Scientist: The target is a beta-propeller fold lactonase family protein from Enterobacteriaceae: VYTASPESQQIHVWSLEADGKLTLVQVVDAPGQVQPMVVSPNKEFLYVGVRPEFRVLASRITPDNGALTFAGEAALPGRPTHISTDHHGRFVFSASYNQGCVSVTPLHDGLPGETITVVEGLEGCHSANISPD

The starting design is a 92-residue minibinder: GSKVKIRLKFENEDDDEDDELVLEIYEARIEGDTVILKARVTLNGKDEEDITFTVDREKGYAEANVFGYTVRVDLIFLSPDRAILFIFGYRN

The predicted pose of the binder on its target:
């Protein structure tokens, strides 16, 4: 039995300089409870699983300073407990422990399209380690 | 360098108050292809634990489990003189 995940949290973006100085670049308020995150292979996007409306959010990462700008979202079939991407940035995979499912969200130029439920009825699904290619 | 504090807040479903992890980063540096962060982590202003994140370019992130939470640092950009980091946490 699993409890519900924690309330939404801010994403902290920091710059570290060679002298060891940390500078706050941005604190991003997520529109839901923030859960697993993954950065796209080319470092252009951050994908964040959120609830209670189960979604994956995509934000663009500004190359120079890491700043995040919301760019899109897609629904998920269950509460995201783990997310990942393929090596080429074509898909986001999501695992849902409570709903026992795995889903795939296709990416079009890094932006999420409609999510497809791939597997249902898996009890205890804790990670989306599926690499379809 | 100066210490920085990062506050990660977590909602509990029970009628208990929310949990807050405070990460006091007391050492941060770039060593070649690796970023090192040393943090003193407290839960709700008490119960300290020291952790070190070693984030290399190849893996791109590091995680630590503390007080039933995972704290994760992602390395987004790395050059000899600057790094960009995402820092967040979630319940295990």
């Amino acid at each position: 039995v699993y409890t519900a995940s924690p309330e939404s949290q801010q994403i902290h973006v920091w710059s570290l300089e060679a002298d060891g100085k940390l500078t706050l670049v941005q604190v991003v308020d997520a529109p839901g409870q923030v859960q697993p995150m993954v950065v796209s292979p080319n470092k252009e996007f951050l994908y964040v699983g959120v609830r209670p409306e189960f979604r994956v959010l995509a934000s663009r990462i500004t190359p120079d300073n890491g700043a995040l700008t919301f760019a899109g979202e897609a629904a998920l079939p269950g509460r995201p407990t783990h997310i990942s991407t393929d090596h080429h940035g074509r898909f986001v995979f999501s695992a849902s422990y409570n709903q026992g499912c795995v889903s795939v969200t296709p990416l079009h130029d890094g932006l999420p399209g409609e999510t497809i439920t791939v597997v249902e009825g898996l009890e205890g699904c804790h990670s989306a380690n599926i690499s379809p290619d | 360098g100066s210490k920085v504090k990062i506050r990660l807040k977590f909602e509990n479903e029970d009628d208990d108050e929310d949990d807050e992890l405070v990460l006091e980063i007391y050492e941060a540096r770039i060593e070649g292809d690796t970023v090192i962060l040393k943090a003193r982590v407290t839960l709700n202003g008490k119960d300290e634990e020291d952790i070190t994140f070693t984030v290399d370019r190849e893996k791109g992130y590091a995680e630590a489990n503390v007080f039933g939470y995972t704290v994760r640092v992602d390395l987004i950009f790395l050059s000899p003189d600057r790094a960009i980091l995402f820092i967040f946490g979630y319940r295990n």

How does it sit?

Colleague: Its seventh strand pairs with a target strand, binder A83, L85 and I87 making backbone hydrogen bonds to target L16, W14 and H12. Binder F86 nestles among target V13, V39, L46, I61 and L68, while the binder's first two strands cover target W14 and L22. All these structures and binding effects come from computation, not measurement.

Scientist: Is there any binding benefit from L85->I with G89->A?

Colleague: No predicted benefit, and no harm. Isoleucine keeps the backbone bond to target W14 and adds contact with that residue, while binder position 89 only grazes target Q9 either way. The starting design remains the parent sequence.

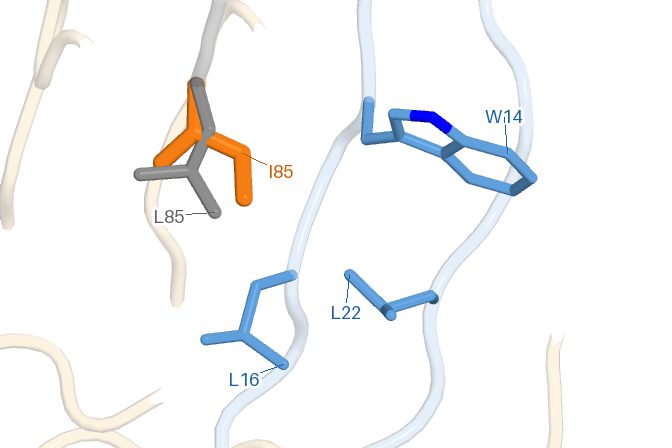
L85->I near target W14, L16 and L22, with the old side chain gray, the new one orange and target residues blue. Only one of the repeated predictions is pictured each time, with dashes for its possible hydrogen bonds; the text follows the consensus of the predictions, so the two can differ.

Scientist: Do V55->I and D74->N render the binder less effective?

Colleague: No, more effective in the prediction. Binder position 55 stays off the target. D74 only brushed target V39, but N74 rests against target M37, and binder R72 and R7 gain hydrogen bonds to target M37 and H12. A neutral amide plausibly suits that hydrophobic surface better than a charge, though the edits aren't separated. This mutant becomes the parent sequence.

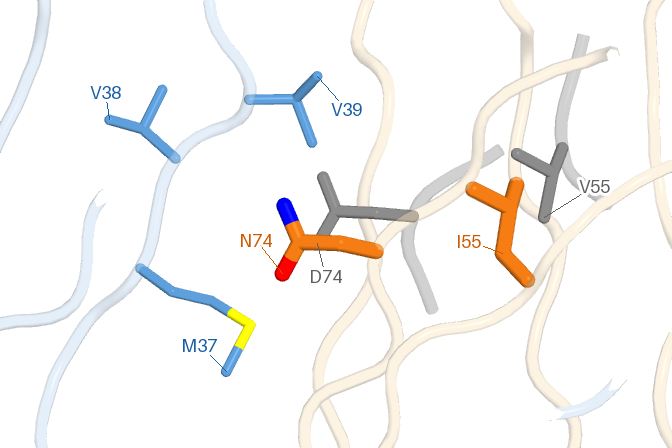
D74->N and V55->I, shown with target M37, V38 and V39.

Scientist: If E17->H, D81->N and F88->S were made, would binding suffer?

Colleague: Yes, it is predicted to suffer. Binder F88 covered target V34, Q35 and M37, whereas serine hardly reaches target Q10 and M37. Binder N81 keeps its backbone bond to target A18 but loses the packing there, and position 17 is off the interface. Lost packing may matter, but no single edit can be blamed. None is kept.

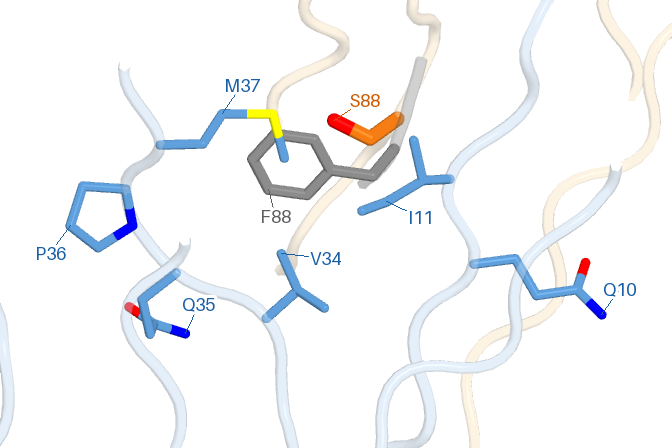
F88->S beside target V34, Q35 and M37.

Scientist: Would E11->D, R72->M and F88->I be a step backward?

Colleague: Yes, modelled binding worsens, so the parent sequence stays. Binder D11 settles against target P6, and I88 contacts target I11, V34 and M37. But methionine cannot replace the hydrogen bond from binder R72 to the backbone of target M37, which may be the cost.

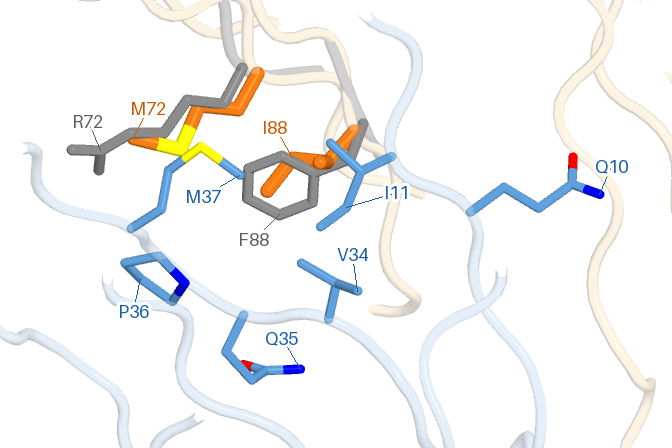
F88->I and R72->M near target I11, V34, P36 and M37.

Scientist: True or false: K5->L, E13->K and F88->Y would boost affinity.

Colleague: False; predicted affinity goes down, and the edits are dropped. Binder Y88 lies against target I11, V34 and M37 and hydrogen-bonds to the backbone of Q35. However, binder position 13 loses target A4, and binder R72 loses its bond to target M37. Position 5 just skims target W14 as before. A new hydrogen bond evidently needn't mean a net gain.

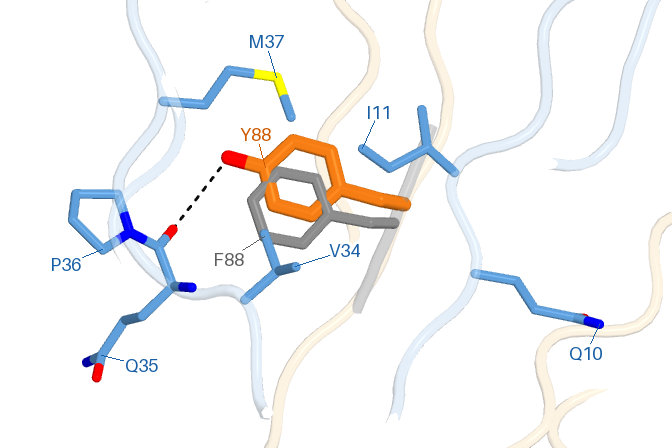
F88->Y among target I11, V34, Q35 and M37.

Scientist: If you tried L8->I with D81->N, what would you anticipate?

Colleague: Essentially no change in computed binding. Binder position 8 gives up target H12 for a glancing touch on S8. Binder N81 holds target A18 just as aspartate did, and a backbone bond shouldn't need the charge. The parent sequence stands.

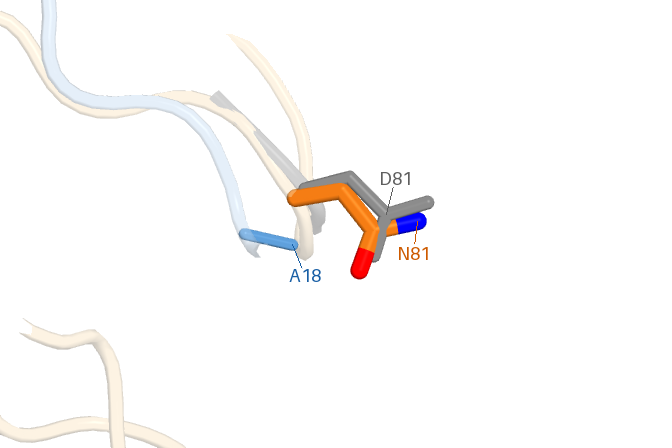
D81->N next to target A18.

Scientist: Any binding benefit from K9->I and I87->F?

Colleague: None; the pair is a predicted liability and is left behind. Binder F87 keeps the backbone bond to target H12 and adds contact with W14, while position 9 stays at the fringe, near target E7 and S8. The contacts don't explain the decline.

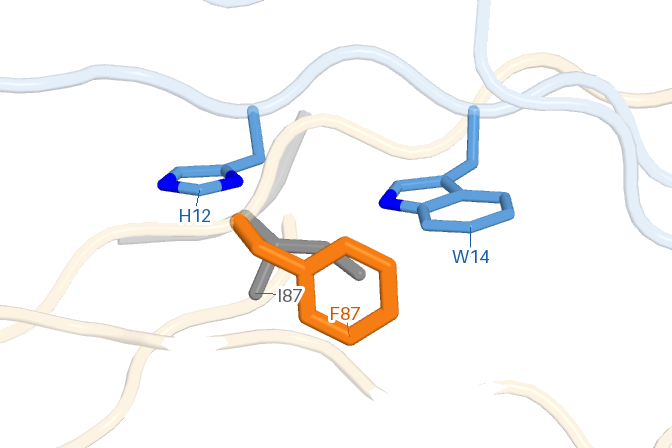
I87->F beside target H12 and W14.

Scientist: Do G1->A and E13->F make the binder less effective?

Colleague: Yes, less effective as modelled. Binder position 1 is away from the target, and position 13 moves from target A4 to P6. Binder R72, V35 and L78 lose their holds on target M37, L16 and N65, so the ring may alter how the binder sits. Neither edit is kept.

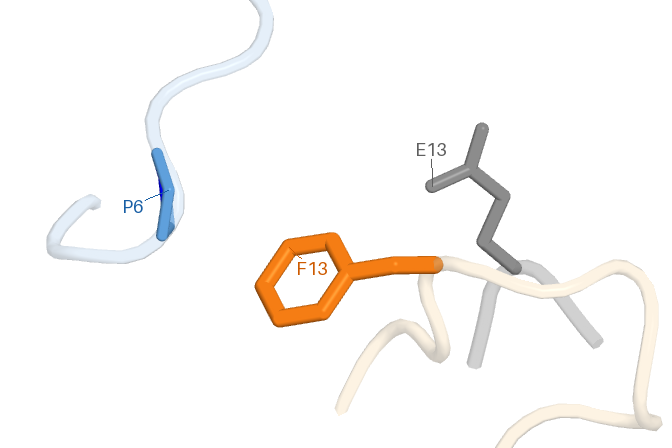
E13->F near target P6, with the old binder laid onto the new pose.

Scientist: With E13->D, D14->V and A83->S, would binding suffer?

Colleague: Yes, by the prediction, so we keep the parent sequence. The shorter binder D13 scarcely reaches target A4, and V14 is off the interface. Binder S83 retains the backbone bond to target L16, but puts a polar hydroxyl near a leucine. Either the shortening or the added polarity could contribute.

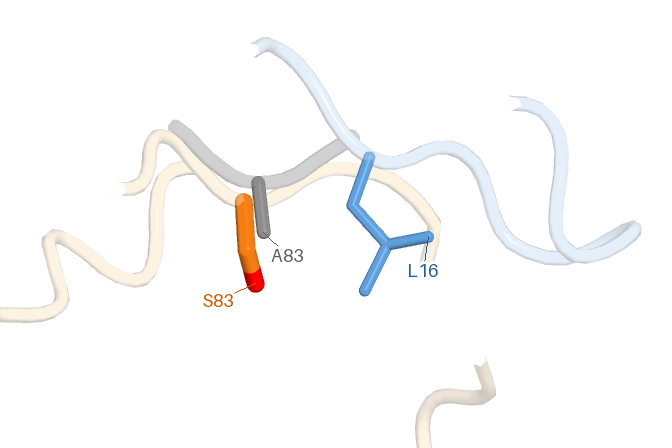
A83->S next to target L16.

Scientist: Would L8->A with I87->H be a step backward?

Colleague: Yes, predicted binding worsens sharply, and both are discarded. Binder A8 no longer reaches target H12, although H87 keeps its backbone bond there. The binder shifts, its R7, R72 and R82 lose hydrogen bonds, and its R57 comes close to target K43, another positive charge. I infer that trimming one hydrophobic side chain and making another polar unsettles the strand pairing.

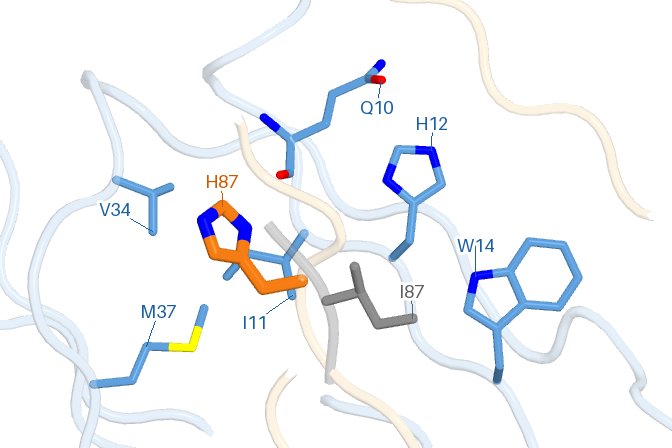
I87->H near target I11, H12 and W14.

Scientist: True or false: D81->R and L85->W would boost affinity.

Colleague: False; predicted affinity falls steeply, and the mutant is set aside. Those binder positions made backbone bonds to target A18 and W14, but now no reliable bound arrangement emerges. Tryptophan may be too large where leucine and isoleucine fit, though the arginine could also be responsible.

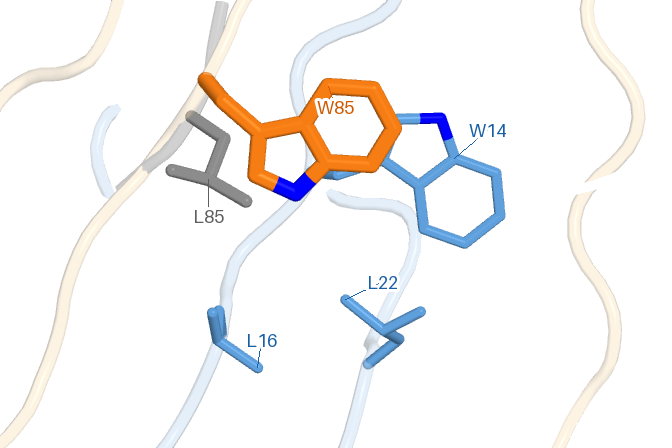
L85->W with target W14, L16 and L22.

Scientist: What would you anticipate from I6->L and I25->T?

Colleague: A large predicted decline, so neither goes forward. Binder I6 spanned target H12 and W14, but leucine reaches only W14. Binder T25 still meets target L22, with a smaller, more polar side chain. Binder V35 and R72 also lose target L16 and M37. This patch seems to need closely fitted hydrophobic cover.

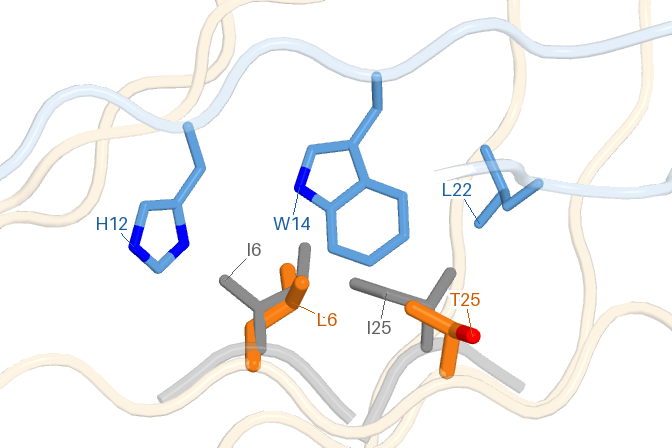
I6->L and I25->T against target H12, W14 and L22.

Scientist: Is there a binding benefit from N74->D with I76->V?

Colleague: None. It's a liability in the model, and the parent sequence holds. Binder I76 lay against target V39, K43 and I61, which the shorter valine only brushes. Binder position 74 slips from target M37 to V39, and R72 loses its bond to M37. Both edits could plausibly loosen this side.

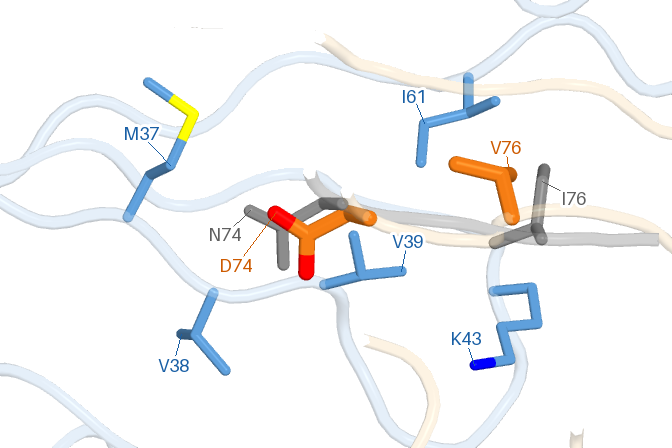
I76->V and N74->D near target M37, V39, K43 and I61.

Scientist: Do N74->D and D81->N render the binder less effective?

Colleague: Yes, it is computed to be less effective, and they aren't adopted. Binder N81 keeps its backbone bond to target A18, but D74 has no lasting hold on the target, and binder R72 again lets go of target M37. Since D81->N appeared harmless alongside L8->I, the charge at 74 is the likelier cause.

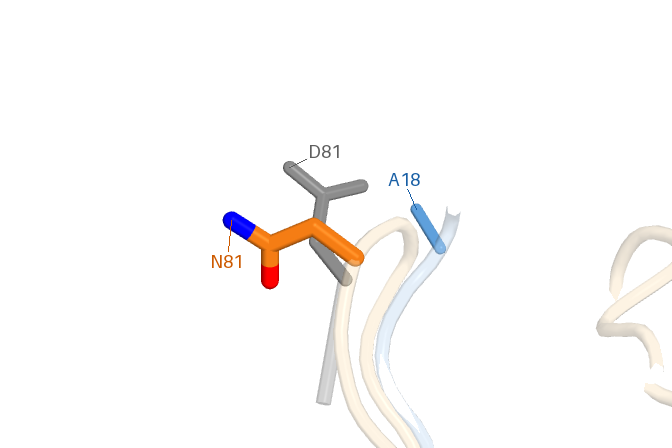
D81->N beside target A18.

Scientist: If N74->W and I84->Y were made, would binding suffer?

Colleague: Yes, severely in the prediction, so both are dropped. Binder N74 rested on target M37, and binder I84 on target S15, N65 and G66. With the two large rings, the binder has no dependable placement. Crowding is a reasonable guess, but it can't be assigned to either.

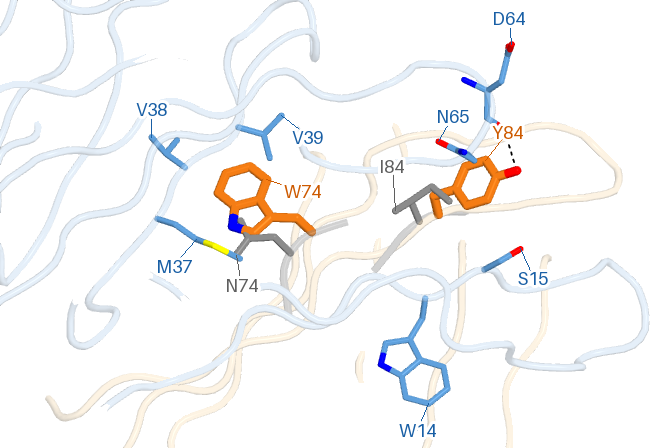
I84->Y and N74->W with target S15, M37, V39 and N65.

Scientist: Would K46->R, F53->L and D81->N be a step backward?

Colleague: No, a predicted step forward, and this is the new parent sequence. Binder positions 46 and 53, in the fourth strand, don't engage the target before or after, and N81 meets target A18 as D81 did. The contacts leave the gain unexplained; an effect within the binder's own fold is possible.

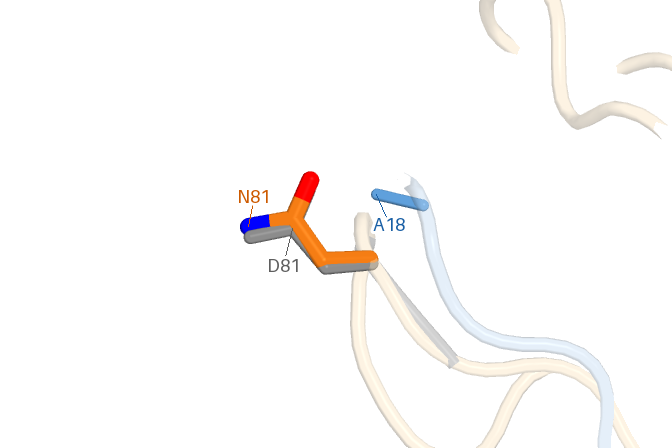
D81->N alongside target A18.

Scientist: True or false: L75->A and F88->S would boost affinity.

Colleague: True, predicted affinity goes up, and both join the parent sequence. Binder position 75 stays off the target. Binder S88 gives up target V34 and Q35 but keeps M37. Meanwhile, binder N74 gains a hydrogen bond to the backbone of target M37, and binder I76 and F86 gain contact with target I61 and V39. Smaller side chains may let these strands settle in. Yet F88->S also appeared in a mutant that declined, so its effect may depend on the accompanying edits.

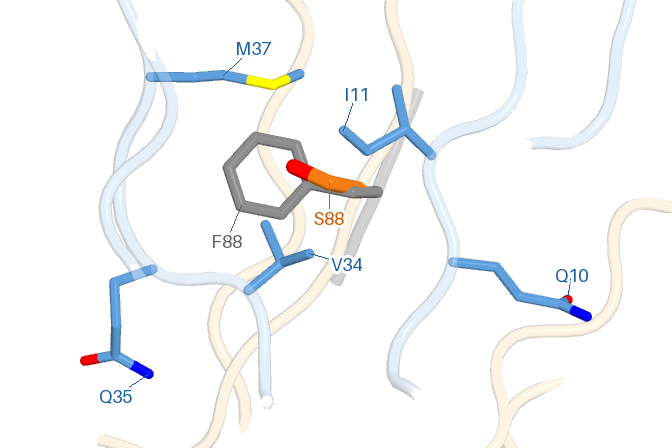
F88->S near target V34, Q35 and M37.

Scientist: If you tried A28->F, A83->T and Y90->Q, what would you anticipate?

Colleague: A steep decline in modelled binding, so none is kept. Binder F28 spreads from target L22 onto L16 and G20, and T83 keeps its backbone bond to target L16. Binder Q90 keeps target Q35 and trades P36 for a hydrogen bond to the backbone of T81. But binder I25 loses target L22, while binder R7 and N74 lose their hydrogen bonds. The added bulk may displace established contacts.

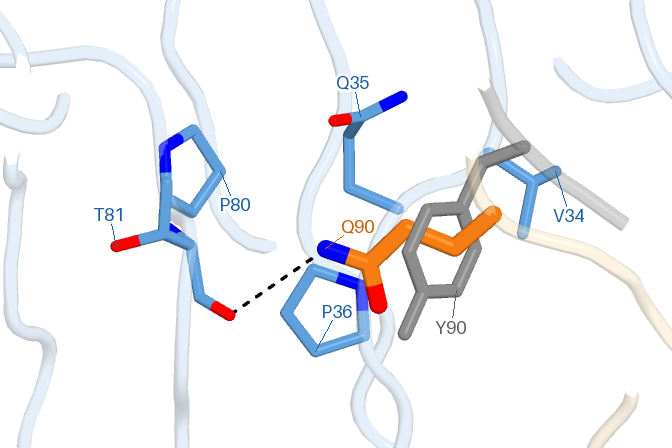
Y90->Q near target Q35, P36 and T81.

Scientist: Which design comes out best overall?

Colleague: The one carrying K46->R, F53->L, V55->I, D74->N, L75->A, D81->N and F88->S. Its predicted binding is far better than the starting design's, and its modelled interface is confident. The sequence is: GSKVKIRLKFENEDDDEDDELVLEIYEARIEGDTVILKARVTLNGRDEEDITLTIDREKGYAEANVFGYTVRVNAIFLSPNRAILFISGYRN

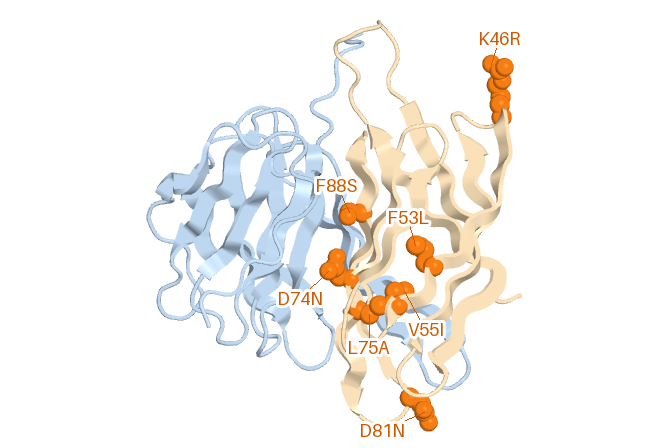
The final complex, with the target pale blue, the binder pale orange and side chains that differ from the start as orange spheres.

Scientist: So what does this target want from a binder?

Colleague: The predictions favor a strand that pairs with target H12, W14 and L16 through the backbone of binder positions 87, 85 and 83, with modest hydrophobic side chains: isoleucine at 87, leucine or isoleucine at 85, and alanine at 83. Binder F86 occupies the hydrophobic patch around target V13 and L46 throughout the best design's starting and final forms, though no edit tests it. Isoleucines at binder positions 6, 25 and 76 are favored for covering target W14, L22 and V39, and Y90 lies over target P36.

Near target M37, the predictions favor binder R72 and a neutral N74, both hydrogen-bonding to its backbone. Binder position 88 can be as small as serine in the right setting, and 81 accepts aspartate or asparagine.

They argue against a negative charge at binder position 74, trimming the hydrophobic cover, and bulky or polar replacements at 83 to 87. Because the edits come in groups, these are inferences, and extra contacts count for little if the established ones slip.